Biochemist: The target is phosphoribosylpyrophosphate synthetase from Sphingobacteriaceae.

Target sequence: METRHNYETADVALAKLQQMGYNIDYNIEFDEIYSNTEEYQIDYLYRYEGSSNPDDESTVYGISNPTNGKKGVFVVGNLSLIEGKKRDIILNLELKYKNKST

Starting antibody Fv, numbered sequentially along each chain: VH: EVQLVQSGAEVKKPGSSVKVSCKASGYTFSNSYFSWVRQAPGQGLEWMGEIAPEDGITYYAQKFQGRVTITADESTSTAYMELSSLRSEDTAVYYCARDLGESRETIYWGQGTLVTVSS VL: NFMLTQPHSVSESPGKTVTISCTRSSGKIPFFSLQWYQQRPGSAPTTVIYRFFFRFSGVPDRFSGSIDSSSNSASLTISGLKTEDEADYYCQSLDSSVGNHVFGGGTKLTVL

Structural biologist: Every structure and every effect on binding discussed here comes from computation rather than experiment.

Biochemist: Does heavy-chain Ser103Asp make the antibody less effective at binding?

Structural biologist: Yes, it is predicted to be less effective. The mutation adds a negative charge to CDR-H3, but neither version settles into a reliable pose, so contacts cannot explain the result. We keep the starting design.

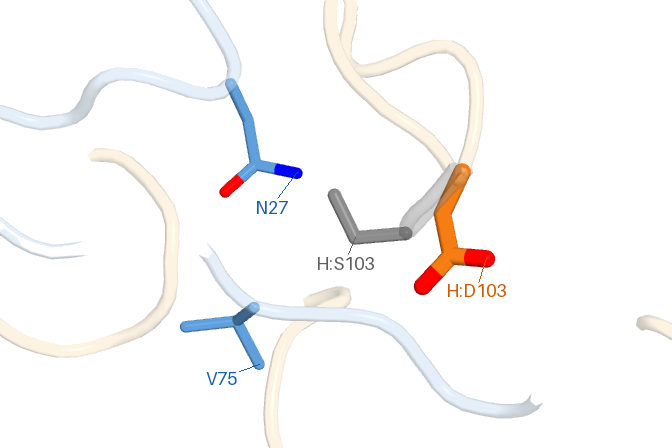
Heavy-chain Ser103Asp near target Asn27 and Val75, with the old side chain gray, the new one orange and target residues blue. These views use one predicted model apiece and draw its polar contacts as dashes; some don't hold up in repeat predictions, and the text doesn't count them.

Biochemist: Should I prioritize light-chain Arg51Tyr when choosing which binders to make?

Structural biologist: No, predicted binding falls. An aromatic ring replaces a positive charge in CDR-L2, but the antibody's placement is still too uncertain to say why that matters. Arginine stays.

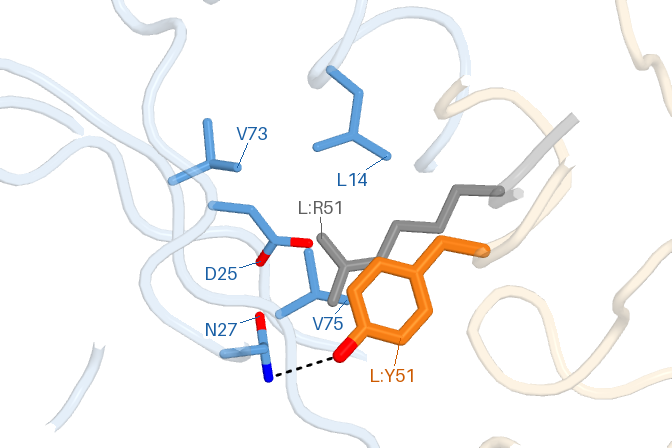
Light-chain Arg51Tyr with target Leu14, Asp25, Asn27 and Val75.

Biochemist: How does heavy-chain Glu54Lys affect affinity?

Structural biologist: Predicted affinity increases. The antibody now adopts a defined pose, with this CDR-H2 lysine forming a salt bridge to target Glu83. Reversing the charge plausibly turns repulsion into attraction. This becomes the best design so far.

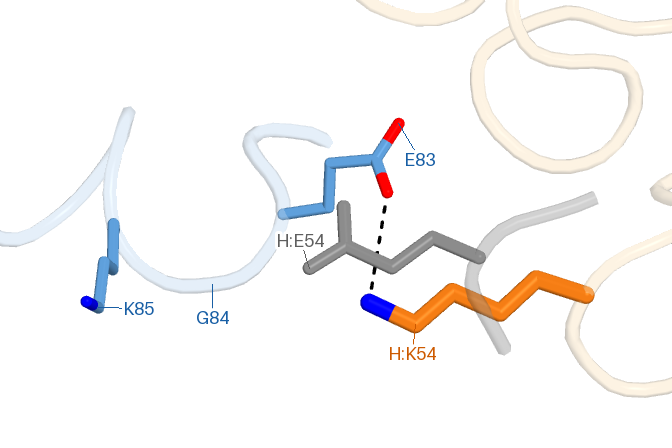
Heavy-chain Glu54Lys with target Glu83, Gly84 and Lys85.

Biochemist: Does adding heavy-chain Ile57Thr with light-chain Pro30Gly and Phe31Gly help or hurt?

Structural biologist: It helps in the model, and all three carry forward. In CDR-L1, the proline only grazes target Thr9 and Tyr48, and the phenylalanine target Ala10 and Asp56. Afterward, light-chain Gly30 makes backbone-to-backbone hydrogen bonds with target Ala10 and Asp11, while Gly31 touches the target lightly. Light-chain Lys28 also gains packing against target Thr9, and light-chain Phe32 against target Tyr48 and Gly50, although heavy-chain Lys54 loses its salt bridge.

Glycine is small and flexible and has the backbone NH that proline lacks, which may let the loop lie closer. Heavy-chain position 57 has no lasting contact either way, but this round cannot separate the three mutations.

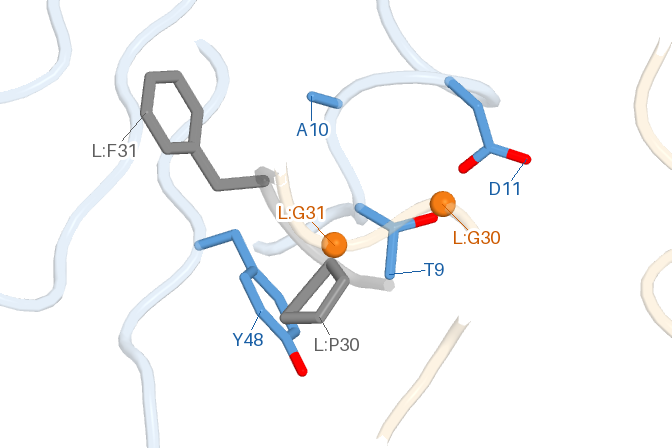
Light-chain Pro30Gly and Phe31Gly, with the old binder overlaid on the new pose, beside target Thr9, Ala10, Asp11 and Tyr48.

Biochemist: Are light-chain Lys28Asn and Leu34Ile together harmful or helpful?

Structural biologist: Helpful, according to the prediction, so both join the best design so far. The contacts don't explain it. Light-chain Asn28 merely brushes target Thr9 and Tyr48, where lysine rested against Thr9. Light-chain position 34 has no consistent contact in either form, and light-chain Ser96 loses its packing against target Asp56.

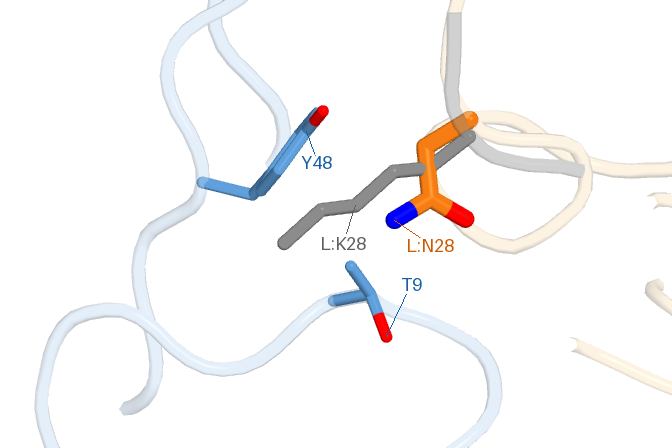
Light-chain Lys28Asn with target Thr9 and Tyr48.

Biochemist: Does light-chain Phe52Arg reduce how well the antibody holds on?

Structural biologist: Yes, the predicted hold is greatly reduced. This CDR-L2 phenylalanine lies against Ala10, Asp11 and Leu14 on a target helix, and with arginine no dependable pose remains. The patch seems to need the ring's nonpolar surface more than a charge partner for its aspartate. Phenylalanine stays.

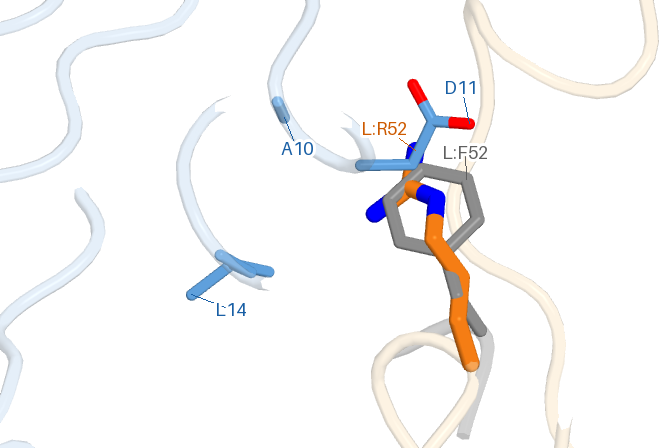
Light-chain Phe52Arg with target Ala10, Asp11 and Leu14.

Biochemist: On the best design so far, does heavy-chain Ser103Asp make binding less effective?

Structural biologist: Yes, less effective in the model, so it is dropped. Serine sits against target Val75, which aspartate hardly contacts. Heavy-chain Arg104 also loses its packing with target Leu81, though light-chain Arg51 gains some with target Asn27. A carboxylate is probably costly to strip of water beside a valine.

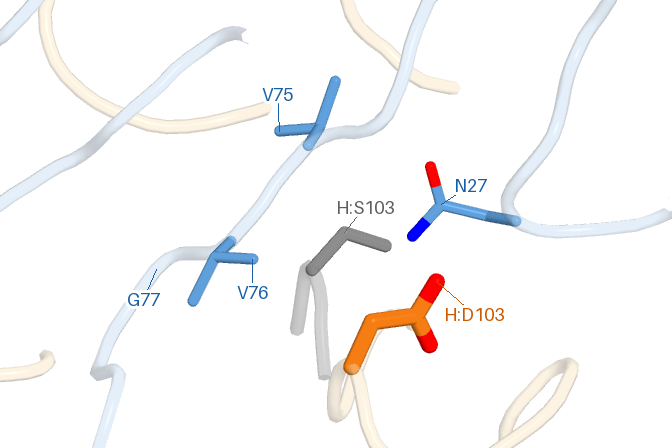
Heavy-chain Ser103Asp with target Asn27, Val75, Val76 and Gly77.

Biochemist: Should I prioritize light-chain Ser97Asp?

Structural biologist: There is no particular reason to, as predicted binding is about the same. The CDR-L3 serine grazes target Asp56. Aspartate gains a hydrogen bond to target Ser51 but brings its negative charge near that of Asp56, and the effects may cancel. We keep serine.

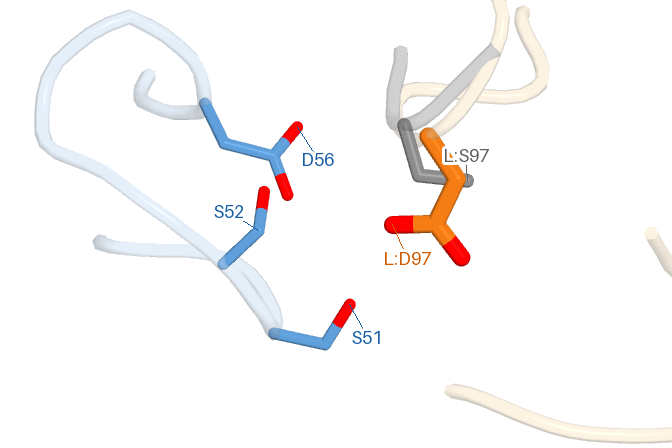
Light-chain Ser97Asp with target Ser51, Ser52 and Asp56.

Biochemist: What effect does heavy-chain Gly101Arg have on affinity?

Structural biologist: Computed affinity increases. Glycine at this CDR-H3 position has no stable contact, whereas arginine reaches target Glu83 and forms a salt bridge. That again suggests this acidic residue rewards a positive partner. The mutation enters the best design so far.

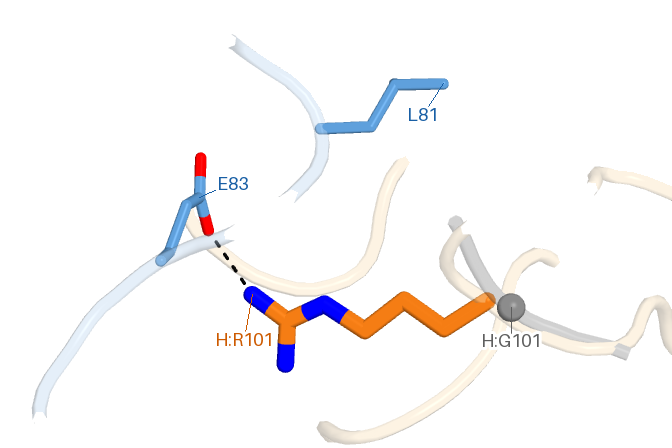
Heavy-chain Gly101Arg with target Leu81 and Glu83.

Biochemist: With that arginine in place, does heavy-chain Ser103Asp help or hurt?

Structural biologist: It hurts predicted binding badly. Aspartate lies against target Val75 and Val76, where serine meets only Val75, but heavy-chain Tyr33 and Leu100 lose their packing against target Leu81 and Ile28, respectively. Added contact is probably no benefit when it presses a charge onto a nonpolar surface. Serine stays.

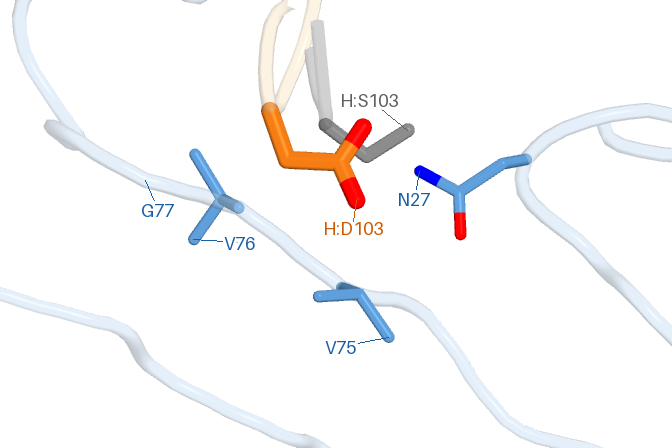
Heavy-chain Ser103Asp beside target Val75, Val76 and Gly77.

Biochemist: Is heavy-chain Ser103Asp harmful or helpful alongside light-chain Gly31Asp and Phe53Val?

Structural biologist: The combination is predicted to be very harmful, and none of it is kept. Heavy-chain Asp103 only skims target Val75 and Gly77. Light-chain position 31 trades its backbone hydrogen bond to target Ser58 for a bond to Tyr48, and light-chain Gly30 loses its bond to target Ala10. Light-chain Val53 meets target Gln18 instead of Leu14 and Ala15. With several regions disturbed, no single mutation can take the blame.

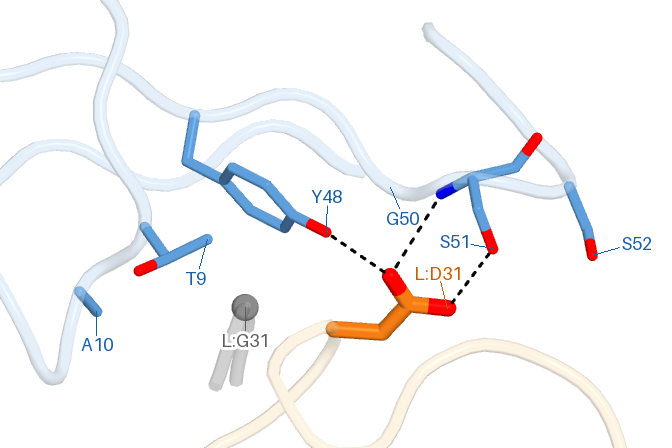
Light-chain Gly31Asp with target Thr9, Ala10, Tyr48 and Gly50.

Biochemist: Does heavy-chain Glu102Leu loosen the antibody's hold?

Structural biologist: Yes, the modelled hold is weaker. Both side chains contact target Phe74 and Ile82, and the backbone hydrogen bond to target Gly77 survives. Leucine adds contact with target Leu81 but gives up glutamate's packing and salt bridge with target Lys86. That lost charge pair is a likely cause, though the pose also shifts and rearranges other contacts. Glutamate stays.

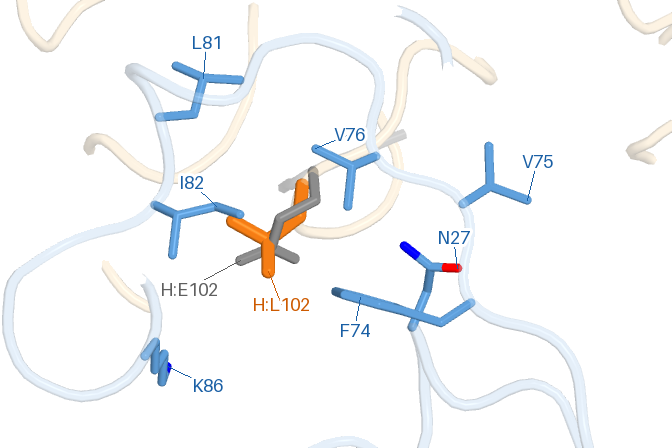
Heavy-chain Glu102Leu with target Phe74, Leu81, Ile82 and Lys86.

Biochemist: Do light-chain Gly31Asp and Phe54Leu make the binder less effective?

Structural biologist: Yes, it is expected to bind less well, so neither is kept. Light-chain Asp31 packs against and hydrogen-bonds to target Tyr48, replacing glycine's bond to target Ser58, while light-chain Gly30 loses its backbone bonds to target Ala10 and Asp11. Light-chain Phe54 covers target Leu14 and Val73, whereas leucine just brushes Gln18. Either mutation, or both, could be responsible.

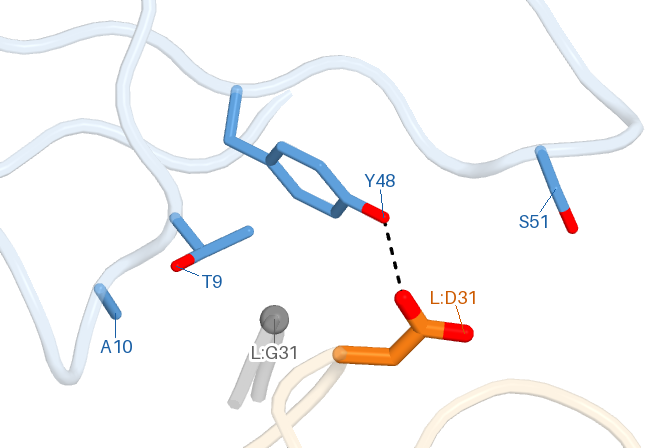
Light-chain Gly31Asp with target Thr9, Ala10, Tyr48 and Ser51.

Biochemist: Does heavy-chain Ile107Leu deserve priority?

Structural biologist: Not particularly, since predicted binding is essentially unchanged. This CDR-H3 isoleucine has no persistent contact, and leucine scarcely reaches target Ile28. Elsewhere, packing is gained at target Asp25 and lost at Leu81 and Asp56, with no clear net effect. We keep isoleucine.

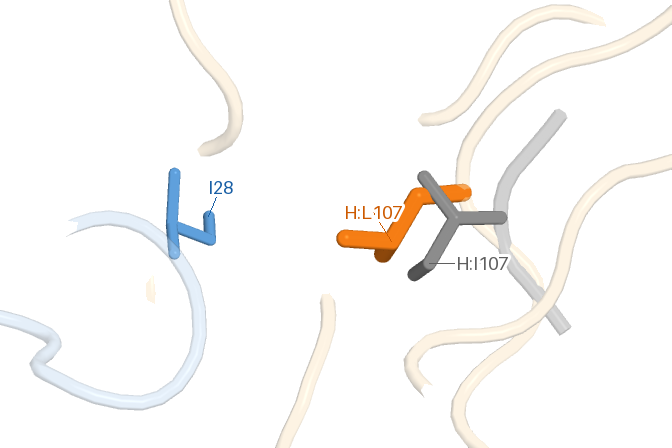
Heavy-chain Ile107Leu with target Ile28.

Biochemist: How does light-chain Phe53Ile affect affinity?

Structural biologist: Predicted affinity decreases. Phenylalanine spans target Leu14 and Ala15, while isoleucine reaches only Leu14. Light-chain Phe32 and Ser97 also lose some packing, though light-chain Tyr50 gains some. The smaller, branched side chain seems to cover the helix less well, and the ring stays.

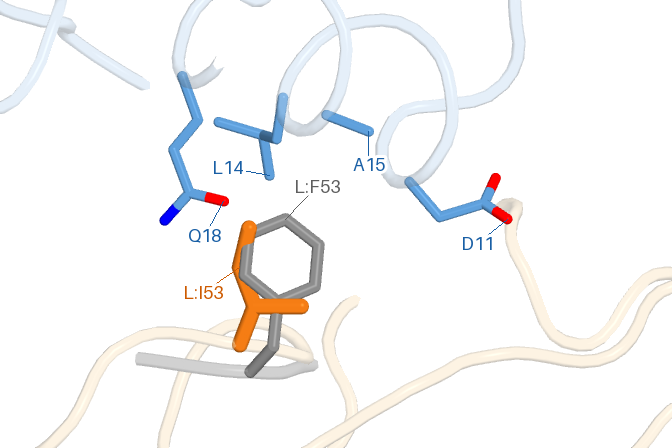
Light-chain Phe53Ile with target Asp11, Leu14, Ala15 and Gln18.

Biochemist: Is light-chain Phe52Thr harmful or helpful?

Structural biologist: Harmful, going by the prediction, so it is set aside. Threonine hydrogen-bonds to target Asp11 but gives up the ring's packing across Ala10, Asp11 and Leu14. The pose shifts, and the heavy chain gains hydrogen bonds to target Ser80, Leu81 and Glu83, while light-chain Gly30 loses its bond to target Ala10. The new polar contacts apparently cannot repay the losses.

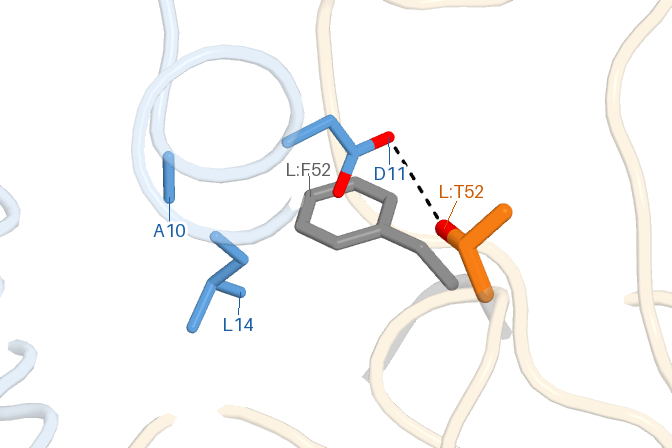
Light-chain Phe52Thr with target Ala10, Asp11 and Leu14.

Biochemist: Does light-chain Phe52Ile reduce the hold on the target?

Structural biologist: Yes, the predicted hold is reduced. Isoleucine still rests against target Asp11 but no longer against Ala10 or Leu14. Taken with arginine and threonine, this suggests that being nonpolar is not enough here, and that the ring's size and flat shape matter. Phenylalanine stays.

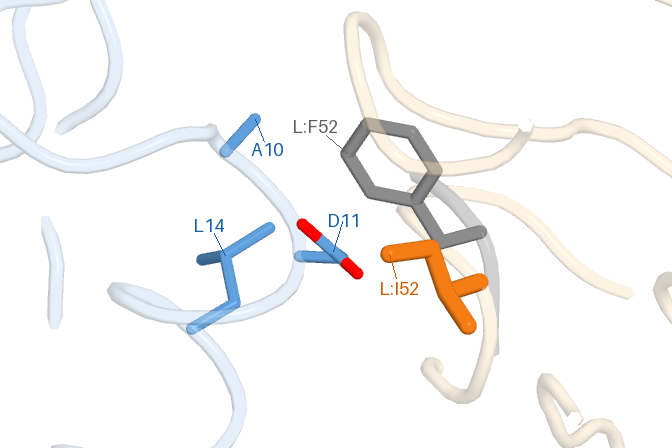
Light-chain Phe52Ile with target Ala10, Asp11 and Leu14.

Biochemist: Which design is best overall?

Structural biologist: The one carrying heavy-chain Glu54Lys, Ile57Thr and Gly101Arg with light-chain Lys28Asn, Pro30Gly, Phe31Gly and Leu34Ile. It is predicted to bind far better than the starting design, and its interface is modelled with confidence.

Its sequence is: VH: EVQLVQSGAEVKKPGSSVKVSCKASGYTFSNSYFSWVRQAPGQGLEWMGEIAPKDGTTYYAQKFQGRVTITADESTSTAYMELSSLRSEDTAVYYCARDLRESRETIYWGQGTLVTVSS VL: NFMLTQPHSVSESPGKTVTISCTRSSGNIGGFSIQWYQQRPGSAPTTVIYRFFFRFSGVPDRFSGSIDSSSNSASLTISGLKTEDEADYYCQSLDSSVGNHVFGGGTKLTVL

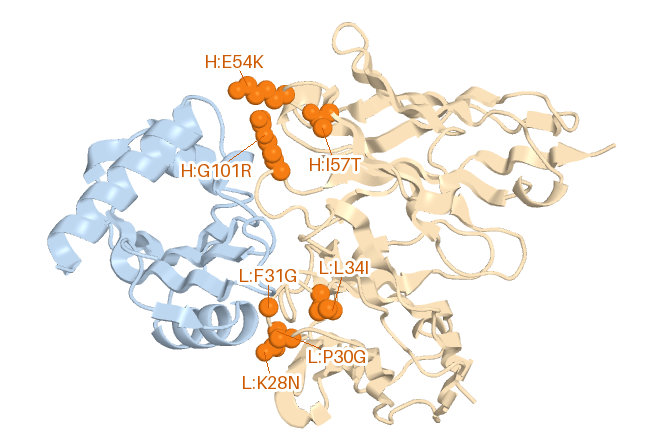
The whole final complex, with the target pale blue, the binder pale orange and side chains that differ from the start as orange spheres.

Biochemist: So what does this target want from a binder?

Structural biologist: The predictions favor aromatic rings at light-chain positions 52 to 54, covering the target helix around Leu14. The evidence is strongest at 52, while 54 changes only in combination. Beside them, light-chain Arg51 pairs with target Asp25. They also favor glycines at light-chain positions 30 and 31, whose backbones bond to target Ala10, Asp11 and Ser58, with light-chain Phe32 lying over the patch around target Tyr48.

In the heavy chain, they favor complementary charges, with Arg101 facing target Glu83 and Glu102 facing target Lys86, and a small, neutral Ser103 against target Val75. Lysine is preferred to glutamate at heavy-chain position 54, also near target Glu83.

They argue against aspartate at heavy-chain position 103, against trading heavy-chain Glu102's salt bridge for nonpolar contact, and against replacing the CDR-L2 rings with smaller or charged side chains. Aspartate at light-chain position 31 is also suspect, though it never appears alone.